Biochemist: The target is an ATP-binding protein from an unclassified Streptomyces, possibly just one domain of it.

Target sequence: MQLDAESTPVITSRYPLCVPADPTAPQVARIKGRTGLTMLGWPGSHLDAVEVLGVLVINALEHGTTPGAIRQLHACLSVTETRELLIDATDYNPTFRDFERAVAGELGQGLWRARQLGASISWSAAPDFSSKTVRAAMRPLGRGAL

Starting minibinder: SAGRYHLSKALRRRMRRVARRHGVSPRQLRRLMRRLEKALAIAQGDESAQAHLVRQALETLEAGM

Structural biologist: All the structures and outcomes here are computed predictions, untested by experiment.

Biochemist: What happens when the binder takes Leu32Lys, Ala49Lys, Leu53Phe and Gln56Tyr?

Structural biologist: That mutant is strongly disfavored by the calculation, which finds no reliable way to dock it. In the parent, here the starting design, Leu32 and Leu53 rest against the target's Phe129, Leu53 also meets its Trp123, and Gln56 hydrogen-bonds to its Ala125 backbone. Added charge and bulk may spoil this largely nonpolar fit.

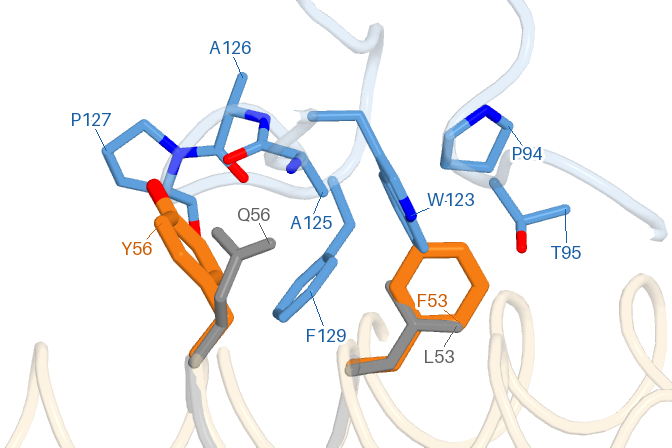
Gln56Tyr and Leu53Phe are overlaid on the parent's pose near target Trp123, Ala125 and Phe129, with old side chains gray, new ones orange and target residues blue. The close-ups each come from a single predicted structure, whose polar contacts are dashed; the description keeps to bonds found in a majority of the models.

Biochemist: How about Ile42Leu, Gln44Lys, Glu47Arg and Glu59Lys?

Structural biologist: This mutant is predicted to bind more tightly and becomes the parent. Leu42 keeps isoleucine's contact with the target's Pro94, positions 42 and 44 retain backbone hydrogen bonds to its Arg97, and 47 and 59 make no lasting contact. Extra positive charge might suit the target's nearby acidic residues, but the unchanged contacts don't explain the gain.

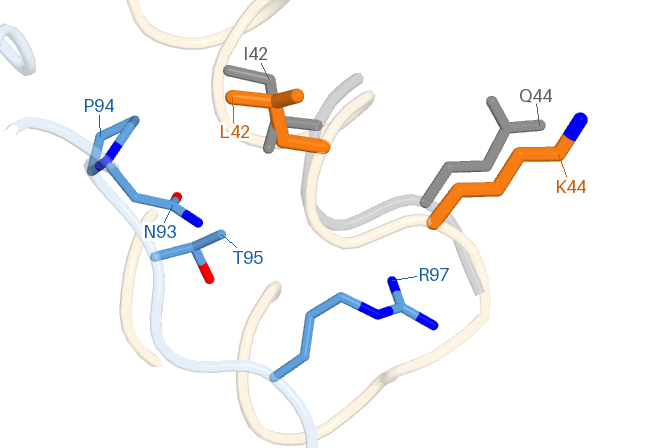
Ile42Leu and Gln44Lys are shown with target Pro94, Thr95 and Arg97.

Biochemist: And Ala57Glu on its own?

Structural biologist: It is far less likely to bind, by the model, and has no dependable placement. The binder's Ala57, in the third helix, lies against the target's Phe129. Glutamate probably crowds that ring and puts a charge where water cannot easily reach it.

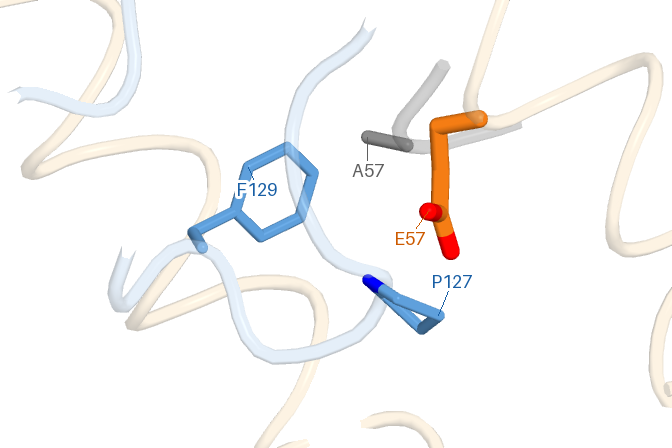
Ala57Glu is shown with target Pro127 and Phe129.

Biochemist: What do Arg35Lys, His52Tyr and Leu53Tyr do?

Structural biologist: The calculation heavily disfavors them and cannot settle on a complex. In the parent, Arg35 touches the target's Asp128 and Phe129, while His52 and Leu53 lie against its Trp123. The tyrosines may be too bulky for that strand, though the replacements can't be judged separately.

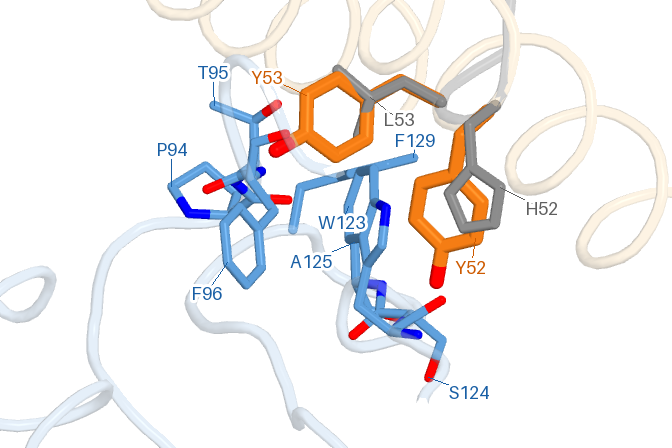
Leu53Tyr and His52Tyr are overlaid on the parent's pose near target Trp123 and Phe129.

Biochemist: What about Val18Ile, His52Lys and Leu53Val?

Structural biologist: The calculation favors this mutant, so it is the new parent. Ile18 is off the interface. Lys52, like histidine, leans on the target's Trp123 and hydrogen-bonds to its backbone, and Val53 still meets Trp123 and Phe129.

Elsewhere, the binder's Arg35 gains a salt bridge and a backbone hydrogen bond with the target's Asp128, and Thr60 bonds to the backbone of target Pro127. The binder's Leu36 eases off Phe129, and Leu42 loses its bond to Arg97. Perhaps the smaller valine lets the helices settle differently, but it isn't tested alone.

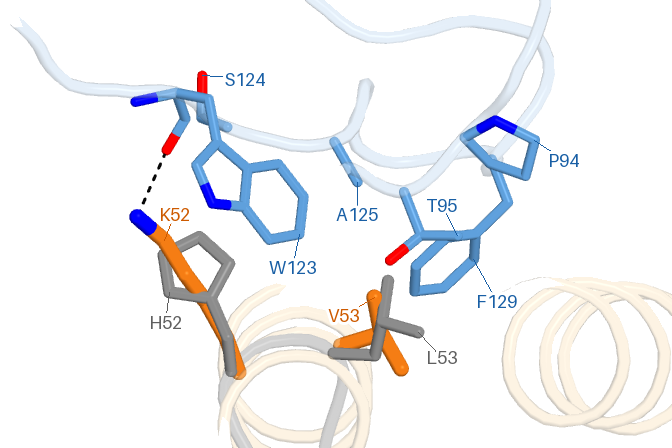
Leu53Val and His52Lys are shown with target Trp123 and Phe129.

Biochemist: How do Leu36Tyr, Lys52Trp, Ala57Trp and Glu62Val fare?

Structural biologist: Binding is predicted to be much weaker, with no convincing arrangement of the two chains. The parent's Ala57 touches the target's Phe129, Leu36 grazes it, and Glu62 has no stable contact. Large rings probably overfill that space, and Trp52 also gives up the lysine that bonds to target Trp123.

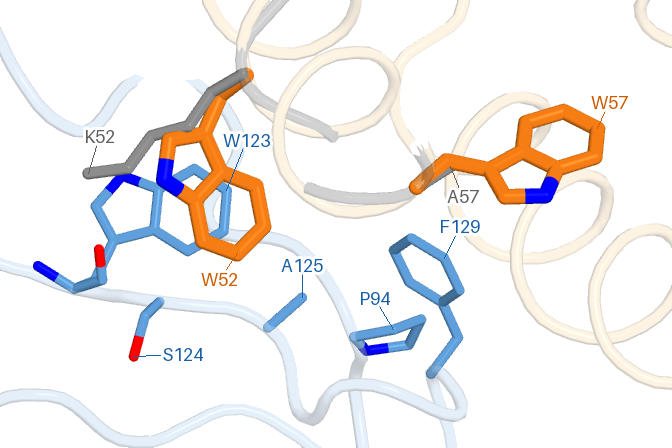
Lys52Trp and Ala57Trp are overlaid on the parent's pose near target Trp123 and Phe129.

Biochemist: Suppose the replacements are Leu32Ile, Lys44Arg, Ala49Asp and Val53Ser.

Structural biologist: Then the binder is much less likely to bind, by the model, and its position is uncertain. The first two are chemically mild. However, the parent's Ala49 and Val53 both cover the target's Trp123, and aspartate and serine would plausibly be poor partners for its largely nonpolar ring.

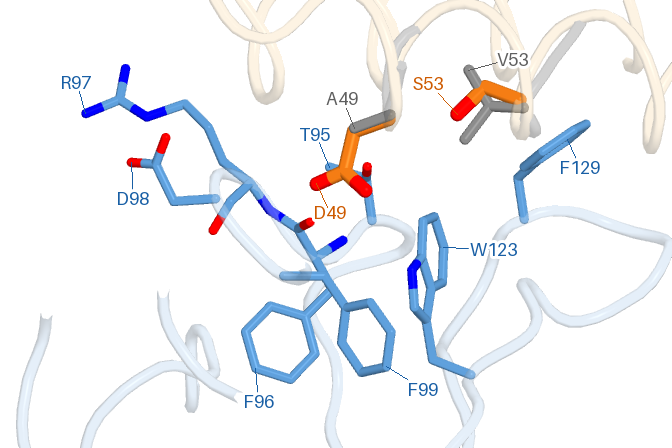
Ala49Asp and Val53Ser are overlaid on the parent's pose near target Phe96, Trp123 and Phe129.

Biochemist: And Arg35Phe, Leu36Phe, Leu42Met and Ala43Pro, all in the second helix?

Structural biologist: They are sharply disfavored by the calculation, and no trustworthy complex emerges. Phenylalanine cannot reproduce Arg35's salt bridge to the target's Asp128. Proline, lacking a backbone NH, may also distort the helix end where the parent's Leu42 and Ala43 meet target Pro94 and Thr95.

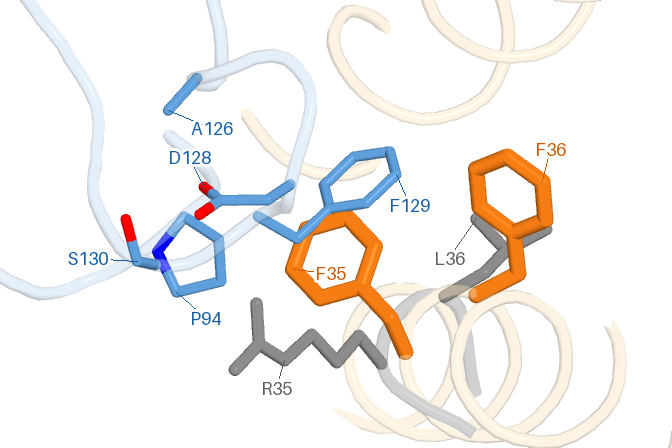
Arg35Phe and Leu36Phe are overlaid on the parent's pose near target Asp128 and Phe129.

Biochemist: What does Gln28Arg do alone?

Structural biologist: It is predicted to bind more tightly and is carried forward as the parent. Neither residue at this second-helix position makes sustained contact with the target. The binder's terminal Met65 now touches the target's Pro127, but the contacts don't show how Arg28 helps.

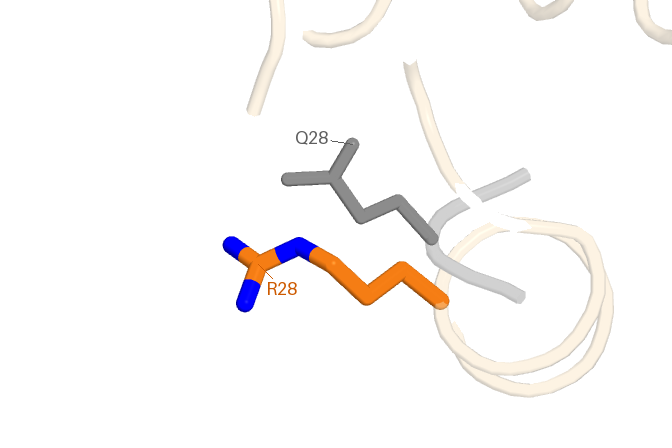
Gln28Arg is shown with no target residue close enough to draw.

Biochemist: What about Thr60Phe?

Structural biologist: The prediction is for far weaker binding. Phenylalanine touches the target's Ala126, Pro127 and Phe129, but loses threonine's hydrogen bond to the Pro127 backbone. The binder's Gln56 shifts from Pro127 toward target Ser124 and Ala125, and Met65 lets go of Pro127. Broader nonpolar contact apparently doesn't make up for these losses.

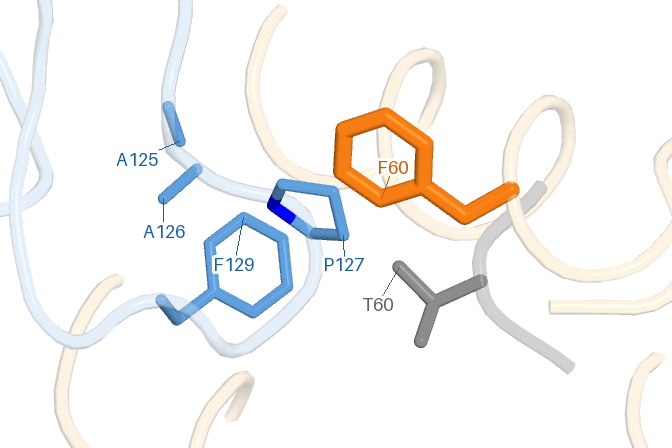
Thr60Phe is shown with target Ala126, Pro127 and Phe129.

Biochemist: And Arg35Tyr?

Structural biologist: By the model, it is far less likely to bind, with no clear docking position. Arginine pairs with the target's Asp128 while lying along its Phe129. Tyrosine is neutral and stiffer, so either the lost charge or the ring's shape could be responsible.

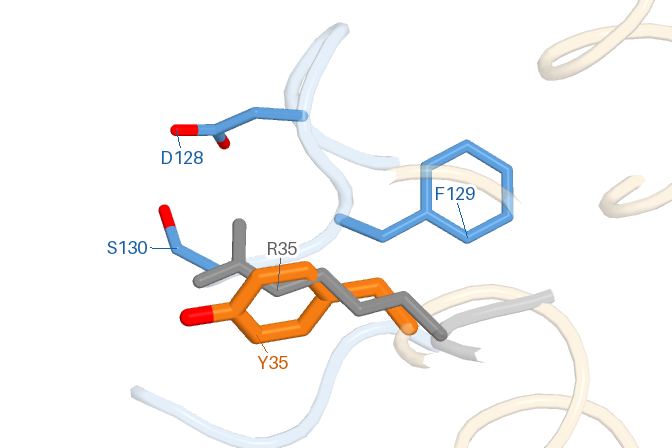
Arg35Tyr is shown with target Asp128 and Phe129.

Biochemist: How about Leu36Glu, Asp46Glu, Ala49Phe and Ala57Lys?

Structural biologist: This mutant is strongly disfavored by the calculation and cannot be placed with confidence. Leu36 and Ala57 both touch the target's Phe129 in this parent, so the ring would get charged neighbors, a likely problem given Ala57Glu. Phe49 may crowd target Trp123, and Glu46 may disturb aspartate's hydrogen bond to the backbone of target Asp98.

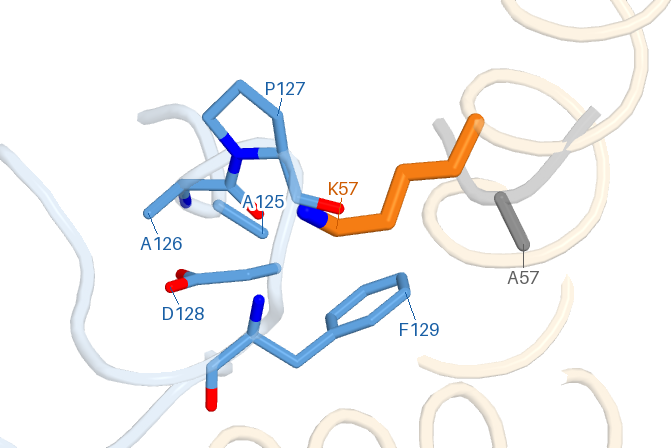
Ala57Lys is overlaid on the parent's pose near target Pro127 and Phe129.

Biochemist: What happens with Thr60Gln?

Structural biologist: It is predicted to bind much more weakly. Glutamine still touches the target's Pro127 but misses the backbone hydrogen bond, and the binder's Gln56 and Met65 leave Pro127, just as with Phe60. Polarity alone seems insufficient, and threonine's short reach probably puts its hydroxyl at the right distance.

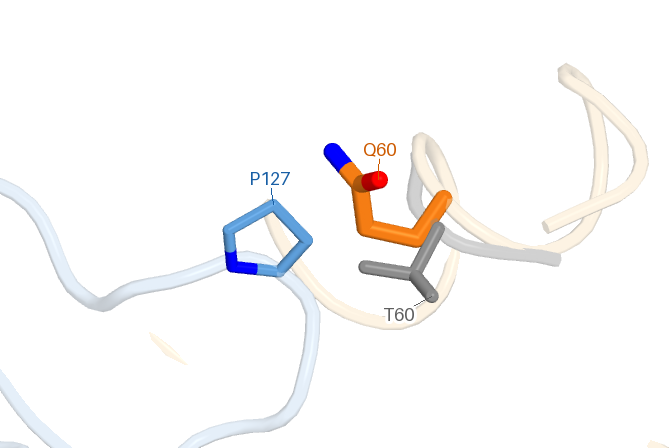
Thr60Gln is shown with target Pro127.

Biochemist: And Arg35Lys by itself?

Structural biologist: It is predicted to bind about as tightly as the parent, which stays. Lysine loses the salt bridge and hydrogen bond to the target's Asp128 but keeps contact with Phe129, which the binder's Ala39 now touches too. Those bonds therefore look dispensable, and a flexible, positive side chain may be what tyrosine failed to supply. This also casts suspicion on the tyrosines at 52 and 53 that accompanied Lys35 in an earlier parent.

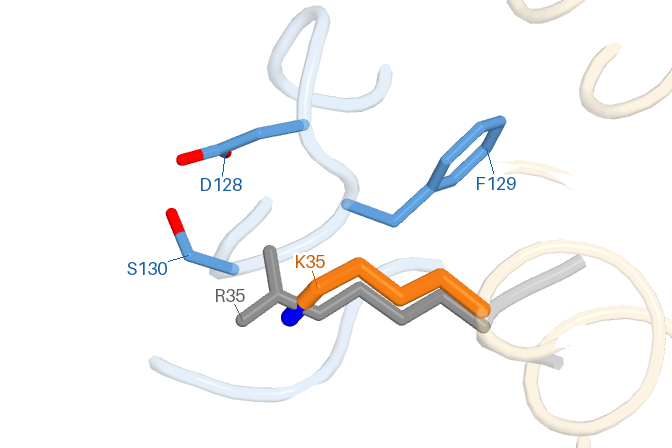
Arg35Lys is shown with target Asp128 and Phe129.

Biochemist: What of Ala39Glu, Leu42Asp, Ala57Ser and Thr60Pro?

Structural biologist: The calculation disfavors them by a wide margin and yields no credible complex. Acids replace the nonpolar side chains against the target's Pro94, and serine brings a hydroxyl to its Phe129. Proline removes the binder's Thr60 hydroxyl and may kink the third helix. Any of these could contribute.

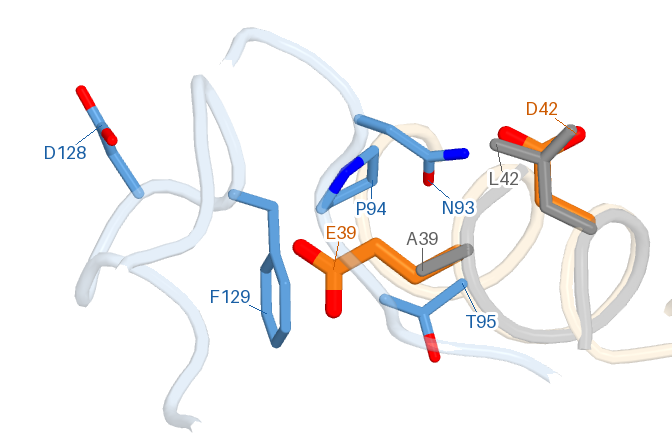
Leu42Asp and Ala39Glu are overlaid on the parent's pose near target Pro94 and Thr95.

Biochemist: What if Ile18Val, Lys44Gln, Lys52His and Val53Leu restore the starting residues?

Structural biologist: The mutant is much less likely to bind, by the model. Those positions keep their contacts, and the binder's Leu42 and Ala43 gain backbone hydrogen bonds to the target's Arg97. Yet Gln56 leaves target Pro127, and Thr60 loses its bond there. As with the position 60 replacements, a looser hold on Pro127 accompanies the decline.

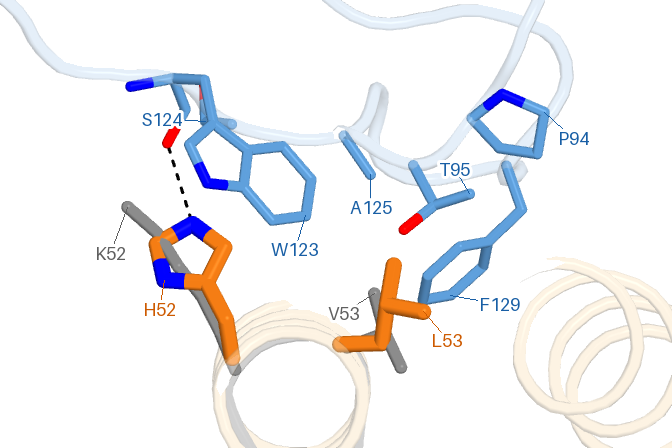
Val53Leu and Lys52His are shown with target Trp123 and Phe129.

Biochemist: And Leu42Lys, Val53Leu and Gln56Leu?

Structural biologist: Much weaker binding is predicted. Lys42 still touches the target's Pro94, and Leu53 adds Thr95 to its neighbors. Leu56 keeps glutamine's contacts with target Ala125 and Phe129 but trades Pro127 for Ser124. That loss may matter, as may the charge beside Pro94.

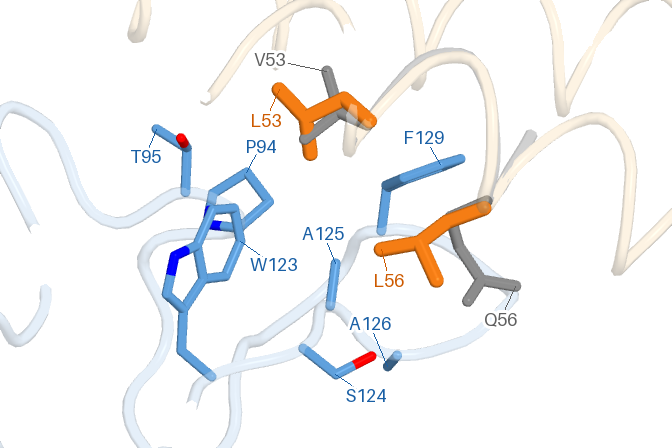
Val53Leu and Gln56Leu are shown with target Trp123, Ala125 and Phe129.

Biochemist: What does Leu42Val do?

Structural biologist: It is heavily disfavored by the calculation. Valine touches the target's Thr95 instead of Pro94. Leucine and isoleucine both reach that proline, so valine is probably too short.

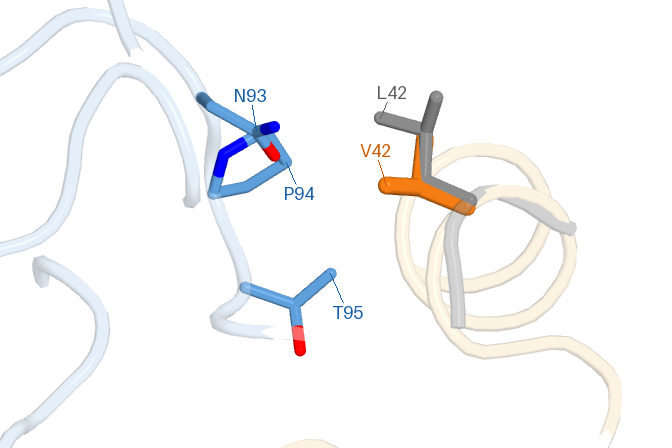
Leu42Val is shown with target Asn93, Pro94 and Thr95.

Biochemist: Which design is best overall?

Structural biologist: The parent carrying Val18Ile, Gln28Arg, Ile42Leu, Gln44Lys, Glu47Arg, His52Lys, Leu53Val and Glu59Lys. It is predicted to bind far more tightly than the starting design, with a confidently modelled interface.

Its sequence: SAGRYHLSKALRRRMRRIARRHGVSPRRLRRLMRRLEKALALAKGDRSAQAKVVRQALKTLEAGM

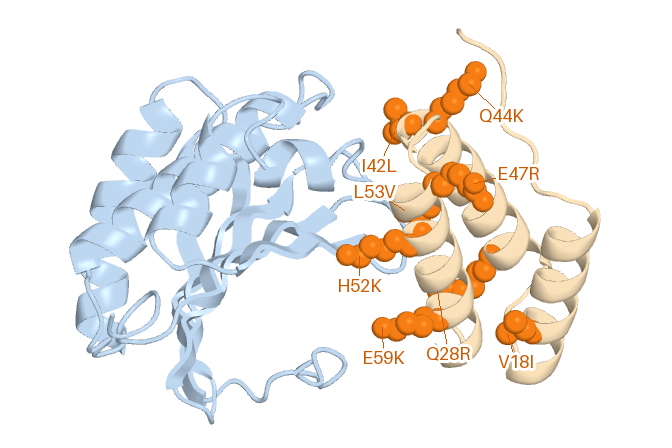
The whole final complex is shown with the target pale blue, the binder pale orange and side chains that differ from the start as orange spheres.

Biochemist: So what does this target want from a binder?

Structural biologist: The predictions favor a close nonpolar fit around the target's Phe129, supplied by the binder's Leu32, Leu36, Val53 and small Ala57, with a flexible arginine or lysine at 35 beside target Asp128. On the target's Trp123 they favor Val53 with Lys52, although those replacements are only assessed in groups. Its Pro94 and Thr95 suit the binder's Ala39, Leu42 and Ala43, with enough length at 42 to reach the proline.

Hydrogen bonds to the target's backbone complete the interface: Lys44 to Arg97, Asp46 to Asp98, Lys52 to Trp123 and Thr60 to Pro127. The hold on Pro127, shared with the binder's Gln56 and Met65, appears especially valuable. Arg28 is favored too, for unclear reasons.

The clearest things to avoid in the binder are glutamate at 57, tyrosine at 35, valine at 42, and phenylalanine or glutamine at 60. Less certainly, the combined replacements argue against large rings or charges in the nonpolar patch and prolines in the contacting helices.